The target is the Gnk2-homologous domain of Arabidopsis thaliana cysteine-rich receptor-like protein kinase 21: APTCIQRSDFFKANGPYDINLRAMLSSLPSRVKDNEGFYKTPFKPGPNIAHGLGMCSRGTTTQDCSDCITSVSHTLLHTCPNQAEAIDWSSGDSLCLVRYSNHLI

The starting binder is a nanobody: EVQLVESGGGLVQPGRSLTLSCAASGSISSLDLMGWYRQAPGKQRELVAAIFRKMIYDADSVKGRFTISRDNAKNSIYLQMNSLRPEDTALYYCARTDVDTTYETYWGQGTQVTVSS

Folding the sequences together gives this model.
Amino acid sequence: APTCIQRSDFFKANGPYDINLRAMLSSLPSRVKDNEGFYKTPFKPGPNIAHGLGMCSRGTTTQDCSDCITSVSHTLLHTCPNQAEAIDWSSGDSLCLVRYSNHLI
Amino acid sequence: EVQLVESGGGLVQPGRSLTLSCAASGSISSLDLMGWYRQAPGKQRELVAAIFRKMIYDADSVKGRFTISRDNAKNSIYLQMNSLRPEDTALYYCARTDVDTTYETYWGQGTQVTVSS
């Protein structure tokens, strides 16, 4: 289940952080897949930077990894609306994890 | 506040095994992403293995040879390193990322592994 992180910040819908966050999350499935199942990046350096982290479990195929990161990212944005930091992982214990933050992770 | 202390490094011959340990000063929770990184001279620090809940990642360079594990009762994680090669020579760091409250990564000071004839 999503963990909507205790935070001091909400971001404005359609504001620059929202845009950067969505762009970062949309790129994350391919980046995690292309980097052997683990990827951590800042996105768009500056005051609206979005930090992301994605991880897929050992033994996950590249397609399952990409699909899992995509699905978890989508669920995360819907469940934790406008929250600057959140984390979620796939149901059960076995496929993938997505985290984002406006702070360095 | 959280301190990580690595141990178990040393000089070993190729083909041998070592077990690295990392003890945390506080309880390791199911919401901690724990990992082992290594840095060889002149190279960038690289993730070797990570564990989050039951999810385990291991880098292709060590797949089948290194195994990360966690013992919550001892507030420790381990890296079992089998079939060691000279290219595994590096300073090995334990890392803890708190994904529940602080969202910060805490690093140990490292333990040296040297694989040489």

The site lies across the target's strands, where Phe38, Met55, Ile87, Trp89 and Leu97 form a hydrophobic surface, bordered by charged Glu36, Arg58, Asp93 and Arg99. The nanobody meets it mainly through CDR2. Numbering is sequential along each chain, and both chains have a Met55. All structures and changes in binding described here come from computation, not from measurement. The starting binder serves as the current lead until a variant surpasses it.

The first variant puts arginine in place of Lys54 and tyrosine in place of Asp58, CDR2 residues that form salt bridges with target Asp93 and Arg58, respectively. Predicted binding is reduced. No reliable pose emerges, but since arginine keeps its position's charge, losing the Asp58 bridge is the likelier cause.

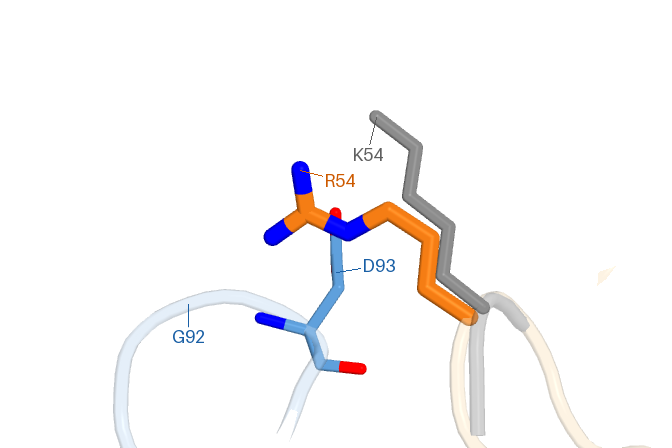
Arginine in place of Lys54 is laid onto the earlier pose near target Gly92 and Asp93, with the old side chain gray, the new orange and target residues blue. Here and below, any dashes link polar atoms that lie close in one sampled model; the text counts only contacts that most of the models share.

Next come tryptophan in place of Met55 and phenylalanine in place of Tyr103. The CDR2 methionine nestles among target Met55, Ser57, Ser94, Cys96 and Leu97, while the CDR3 tyrosine touches target Ile5 and Arg99. The pair is computed to be unfavorable. The complex is uncertain, though a rigid indole may not fit where flexible methionine does.

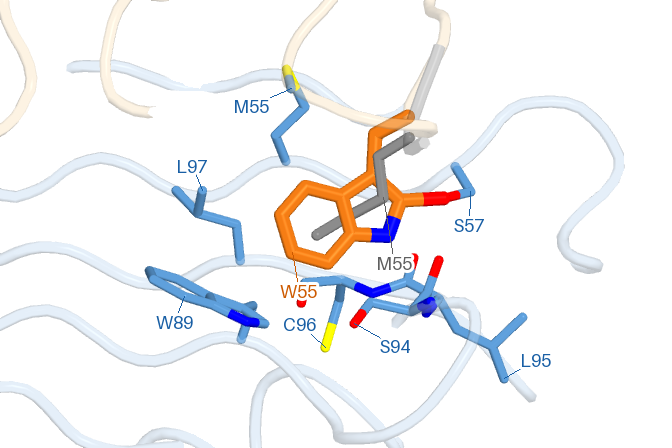
Tryptophan in place of Met55 is shown with target Met55, Ser57, Cys96 and Leu97.

In CDR1, isoleucine goes in place of both Leu31, which touches target Trp89, and Leu33, which touches target Met55. Predicted binding is essentially unchanged, and the current lead stays. Ile31 has no lasting contact and Ile33 meets target Leu97, suggesting some latitude in how this loop packs.

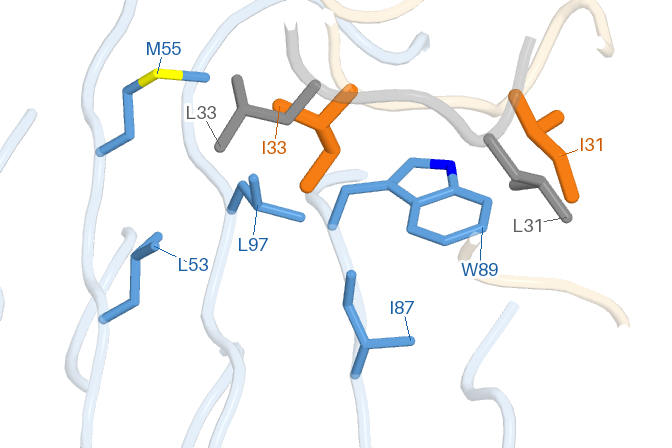
Isoleucines in place of Leu31 and Leu33 appear with target Met55, Trp89 and Leu97.

Threonine in place of Met55 alters the binder's contact around target Cys96, and comes with glutamine in place of Ile56, whose backbone hydrogen-bonds to that of target Arg58. The predicted effect is negative. The binder cannot be placed with confidence; plausibly, short, polar threonine leaves the methionine's space unfilled.

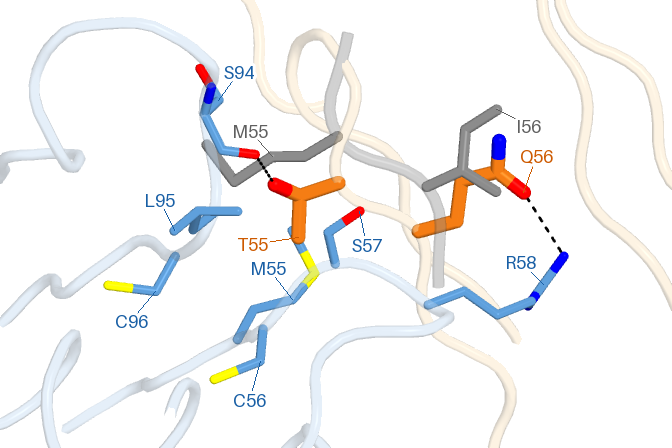
Threonine in place of Met55 and glutamine in place of Ile56 appear with target Ser57, Arg58 and Cys96.

Another variant has serine in place of Ile56, the backbone partner of target Arg58, and leucine in place of Tyr103, beside target Ile5 and Arg99. It is predicted to be tolerated, but is not carried forward. Ser56 only grazes target Cys56 and Arg58. Leu103 keeps the tyrosine's partners, adds target Glu85 and makes a backbone hydrogen bond to Arg99, so a gain may offset a loss.

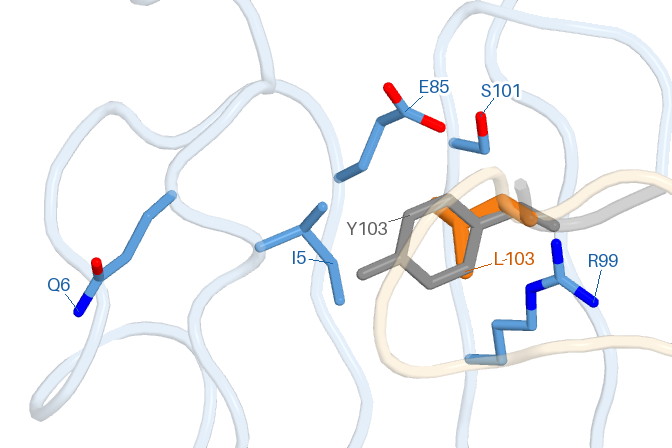
Leucine in place of Tyr103 is shown with target Ile5, Glu85 and Arg99.

Tyrosine in place of Lys54, which pairs with target Asp93, is combined with tryptophan in place of Tyr103, against target Ile5 and Arg99. Predicted binding stays level, and neither edit is kept. Tyr54 finds no stable partner, while Trp103 retains the old contacts and reaches target Ile105. The Lys54 bridge seems dispensable, unless the larger ring compensates.

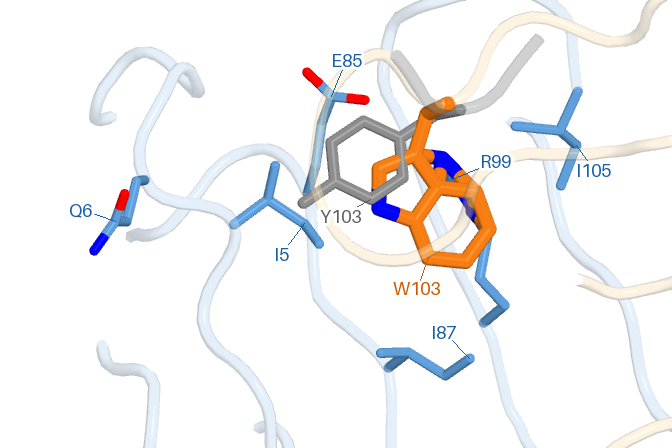
Tryptophan in place of Tyr103 appears with target Ile5, Arg99 and Ile105.

Arginine in place of Met55 and leucine in place of Ile56 revisit the packing around target Cys96 and the backbone bond to target Arg58. These edits are predicted to be damaging. There is no dependable structure to inspect, but burying a charge in a largely nonpolar recess would probably be costly.

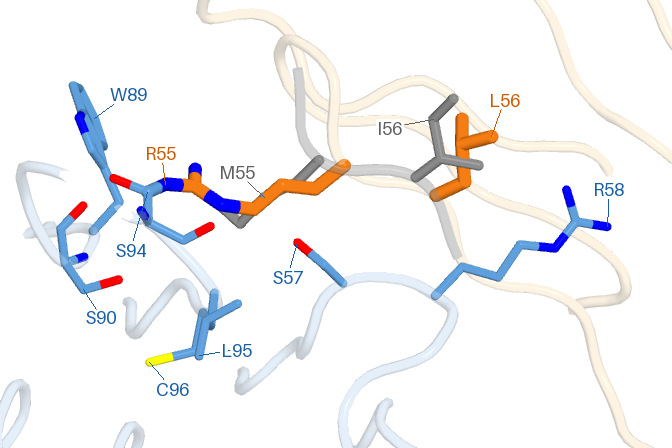
Arginine in place of Met55 and leucine in place of Ile56 appear with target Ser57, Arg58 and Cys96.

The binder's Tyr57 rests on target Gly37, Phe38 and Met55, next to the bridge between Asp58 and target Arg58. With phenylalanine in place of Tyr57 and serine in place of Asp58, predicted binding is reduced. The pose is unresolved and either edit could be responsible, although removing Asp58 again accompanies a setback.

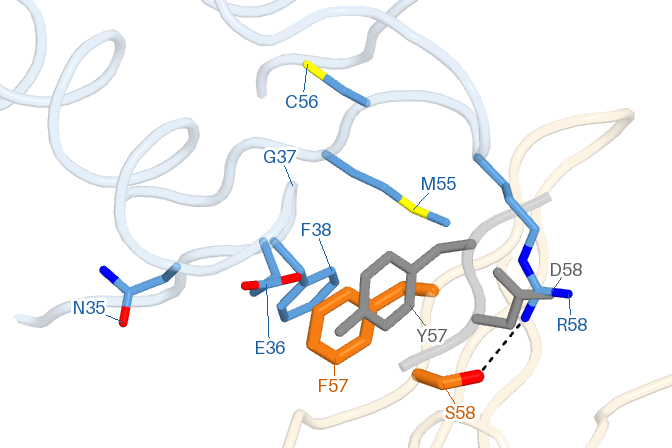
Phenylalanine in place of Tyr57 and serine in place of Asp58 appear with target Gly37, Phe38 and Arg58.

Leucine in place of Phe52, which lies against target Trp89 and Leu97, is paired with phenylalanine in place of Tyr103, the neighbor of target Ile5 and Arg99. The combination is computed to be unfavorable. No trustworthy contacts are available. Since position 103 has accepted larger changes, suspicion falls on losing the ring at 52.

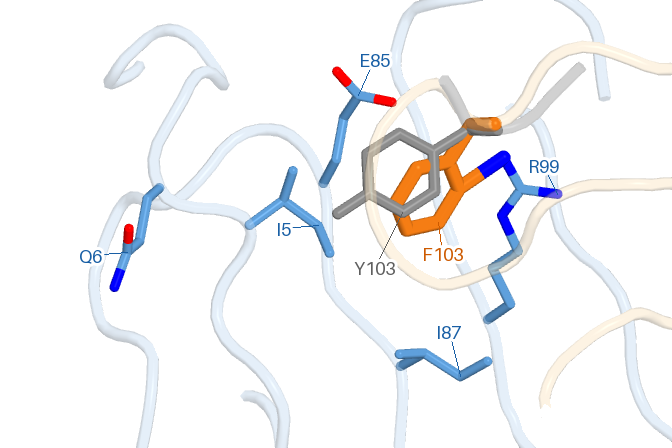
Phenylalanine in place of Tyr103 is shown with target Ile5, Glu85 and Arg99.

Within CDR3, leucine goes in place of Val99, which touches target Ile87, and glycine in place of Asp100, which has no regular partner. Predicted binding is greatly improved, and this variant becomes the current lead. Leu99 reaches target Ile87 and Leu97, and its backbone hydrogen-bonds to target Arg99; Gly100 brushes target Ile5. Elsewhere, Leu33 gains target Phe38, Ile56 adds a backbone bond to target Ser57, and Tyr103 leaves Ile5. The longer side chain may fill the hydrophobic surface better while glycine lets the loop settle, but their contributions cannot be separated.

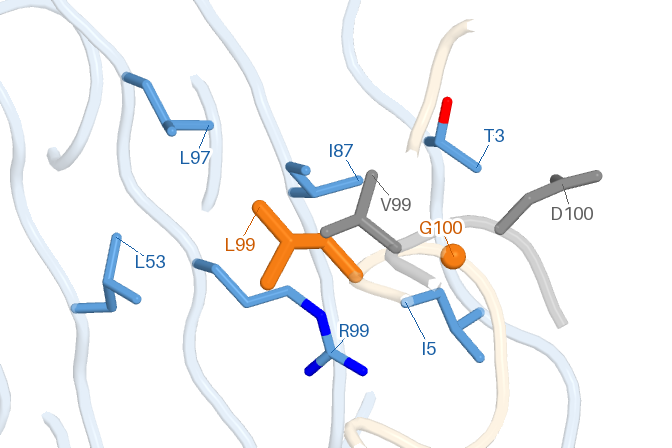
Leucine in place of Val99 and glycine in place of Asp100 appear with target Ile5, Ile87, Leu97 and Arg99.

On this background come lysine in place of Arg53 and tryptophan in place of Tyr57. The arginine touches target Trp89 and forms a salt bridge with Asp93; the tyrosine covers target Gly37, Phe38 and Met55. The predicted effect is positive, and both edits join the current lead. Lys53 keeps both neighbors without the bridge. Trp57 preserves the tyrosine's contacts, extends onto target Glu36 and hydrogen-bonds to its backbone. A broader ring bearing a donor is a plausible explanation, though neither edit is tested alone.

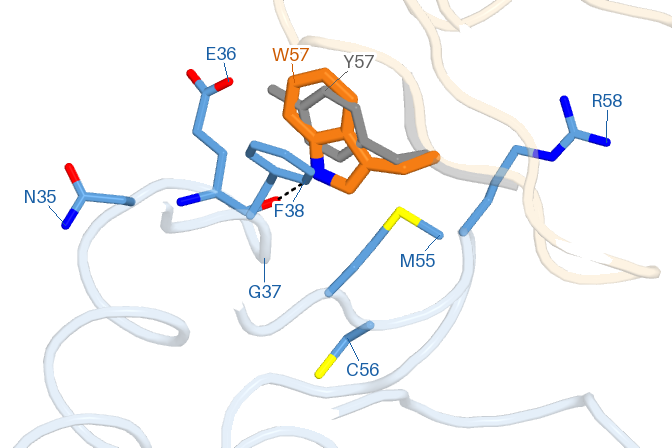
Tryptophan in place of Tyr57 is shown with target Glu36, Gly37, Phe38 and Met55.

In the current lead, Phe52 contacts target Ile87, Trp89 and Leu97, and Tyr103 lies on target Ser101 and Leu104. Isoleucine in place of Phe52 with phenylalanine in place of Tyr103 is predicted to be damaging. Ile52 only skims the surface and Lys53 loses target Asp93, although Phe103 finds target His51, Leu53, Arg99 and Ser101. A branched aliphatic group probably cannot reproduce the ring's packing at 52.

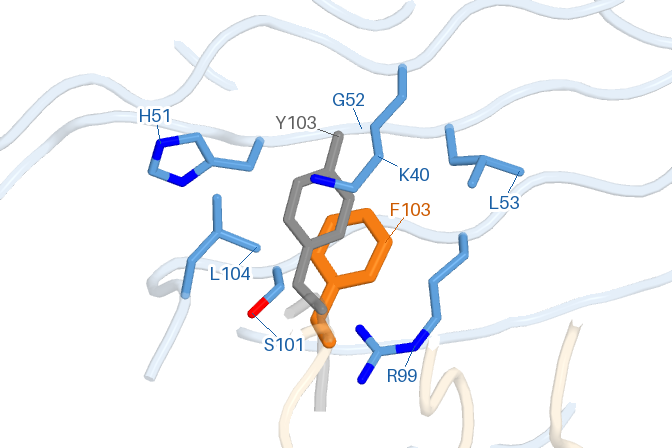
Phenylalanine in place of Tyr103 appears with target His51, Leu53, Arg99 and Ser101.

Serine in place of Trp57, which spans target Glu36 to Phe38 and Met55, comes with tyrosine in place of Glu104, which has no consistent contact. Predicted binding is reduced. The pose shifts: Ser57 hydrogen-bonds to the backbones of target Gly37 and Cys56 but packs only against Met55, Tyr104 grazes target Arg7, and Leu99 loses its backbone bond. The new polar contacts apparently do not repay the lost aromatic surface.

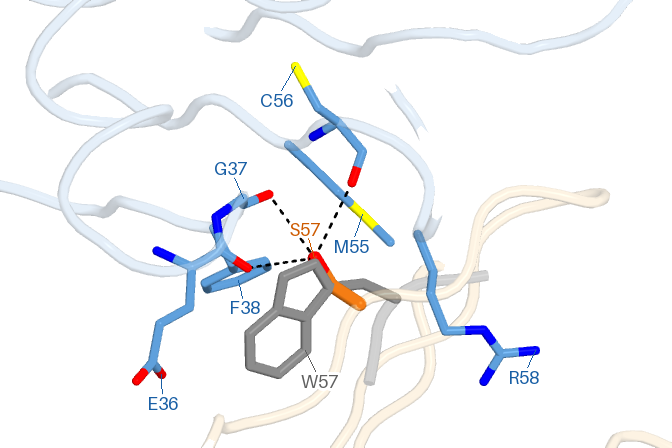
Serine in place of Trp57 is shown with target Gly37, Phe38, Met55 and Cys56.

The next variant has isoleucine in place of Ala50, which lightly touches target Met55, and aspartate in place of the unengaged Glu104. It is computed to be unfavorable. Ile50 packs against target Phe38 and Met55, precisely the contacts that the binder's Leu33 loses, while Asp104 remains unengaged. The added bulk seems to displace a useful neighbor.

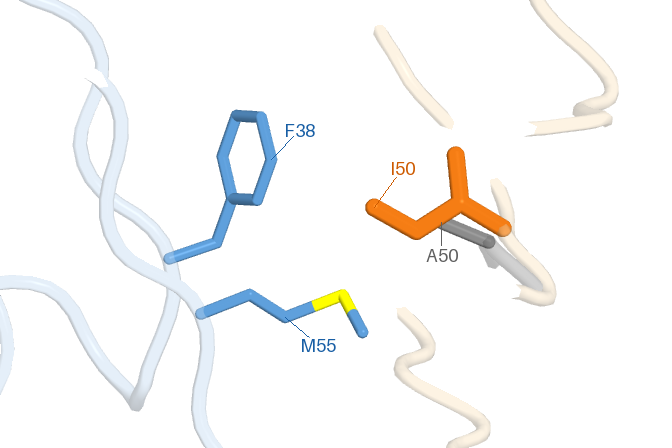
Isoleucine in place of Ala50 appears with target Phe38 and Met55.

Tyrosine in place of Phe52 adds a hydroxyl to the ring facing target Ile87, Trp89 and Leu97, and valine in place of Tyr103 shortens the residue on target Ser101 and Leu104. The predicted effect is strongly negative. Tyr52 loses Ile87, Leu31 loses Trp89 and Lys53 loses target Asp93, while Val103 meets target His103, Leu104 and Ile105. The hydroxyl may suit this hydrophobic patch poorly, though valine could share the blame.

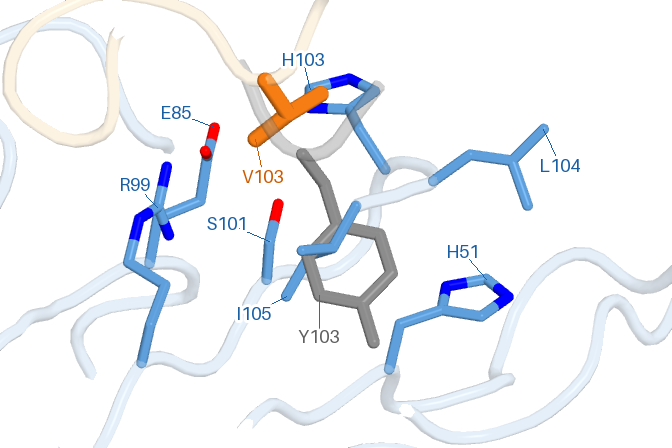
Valine in place of Tyr103 is shown with target His103, Leu104 and Ile105.

Valine in place of Lys53, which touches target Trp89 and Asp93, accompanies serine in place of Tyr103, on target Ser101 and Leu104. The pair is predicted to be tolerated, leaving the current lead as it is. Val53 keeps Trp89; Ser103 bonds to the Leu104 backbone and touches target Ile105; and Thr101 gains a backbone bond to target Arg99. These bonds may balance the lost packing.

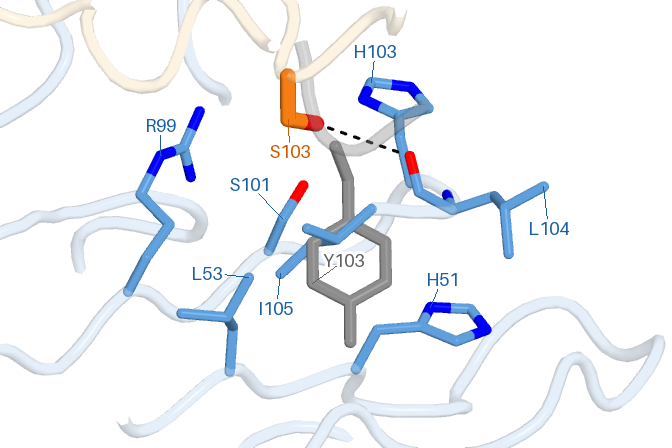
Serine in place of Tyr103 appears with target Ser101, Leu104 and Ile105.

Histidine goes in place of Ala59, in marginal contact with target Glu36, and aspartate in place of Tyr103, beside target Ser101 and Leu104. Predicted binding is about the same, so neither is retained. His59 remains marginal, Asp103 forms salt bridges with target Arg7 and Arg99, and Lys54 engages target Asp93 and Ser94. The added contacts do not explain the flat result, though stripping water from charges may cancel their benefit.

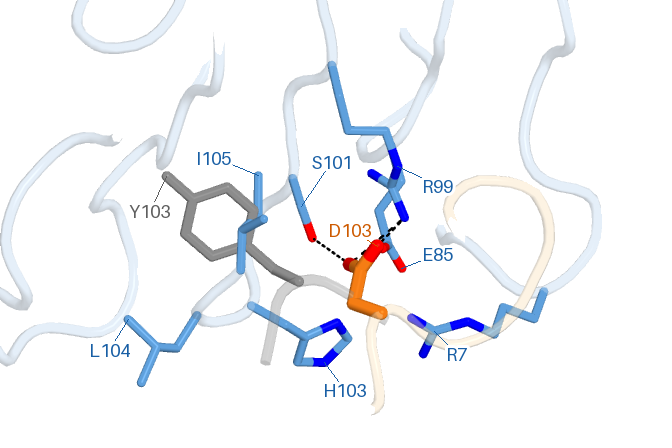
Aspartate in place of Tyr103 is shown with target Arg7, Glu85 and Arg99.

Serine in place of Trp57, the ring over target Glu36 to Phe38 and Met55, is now paired with proline in place of Gly100, which brushes target Ile5. Predicted binding is sharply reduced. Ser57 retains only Met55, Pro100 skims target Thr3 and Ile5, and Leu33 and Lys53 lose target Met55 and Asp93, respectively. Losing the indole probably hurts again, and proline may add to the cost by stiffening CDR3.

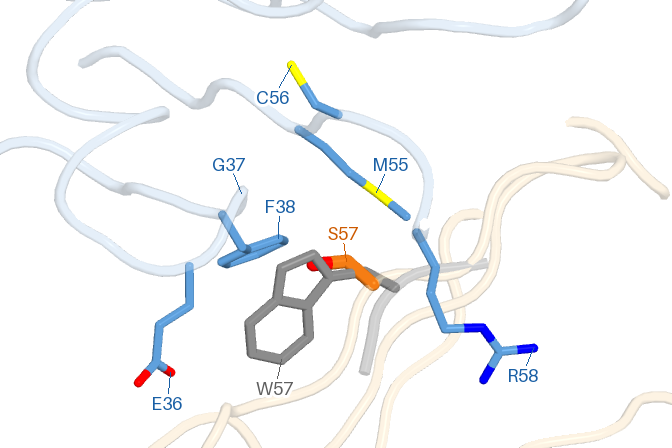
Serine in place of Trp57 appears with target Glu36, Gly37, Phe38 and Met55.

The best design overall carries lysine in place of Arg53, tryptophan in place of Tyr57, leucine in place of Val99 and glycine in place of Asp100. Its interface is modelled with confidence, and predicted binding is greatly improved over the start.

Its sequence is: EVQLVESGGGLVQPGRSLTLSCAASGSISSLDLMGWYRQAPGKQRELVAAIFKKMIWDADSVKGRFTISRDNAKNSIYLQMNSLRPEDTALYYCARTDLGTTYETYWGQGTQVTVSS

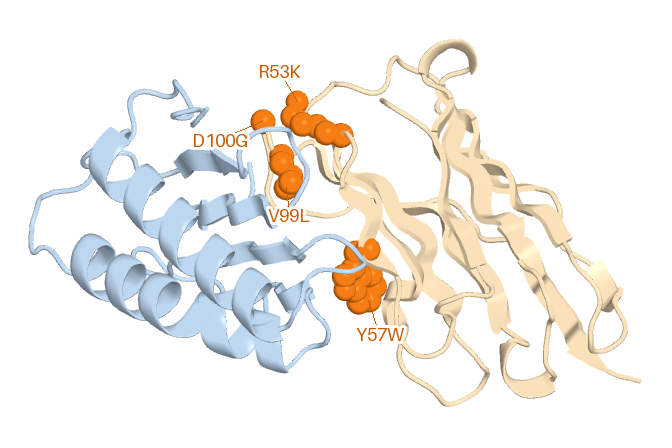
The final complex has the target pale blue and the binder pale orange, with side chains that differ from the start as orange spheres.

The predictions favor a binder that covers this target's hydrophobic strands with closely fitted side chains: phenylalanine at 52 against Ile87, Trp89 and Leu97, flexible methionine at 55 beside Cys96, and tryptophan at 57 over Glu36 to Phe38. In CDR3 they favor leucine at 99 on target Ile87, together with glycine at 100. They also support aspartate at 58 opposite target Arg58, and a small residue at 50 that leaves room for the binder's Leu33. Positions 53, 54 and 103 appear more permissive. Because the edits come in pairs, each preference is an inference, but the predictions argue against an aliphatic or hydroxyl-bearing residue at 52, a bulky, short or charged one at 55, a small one at 57, removing the charge at 58, and proline at 100.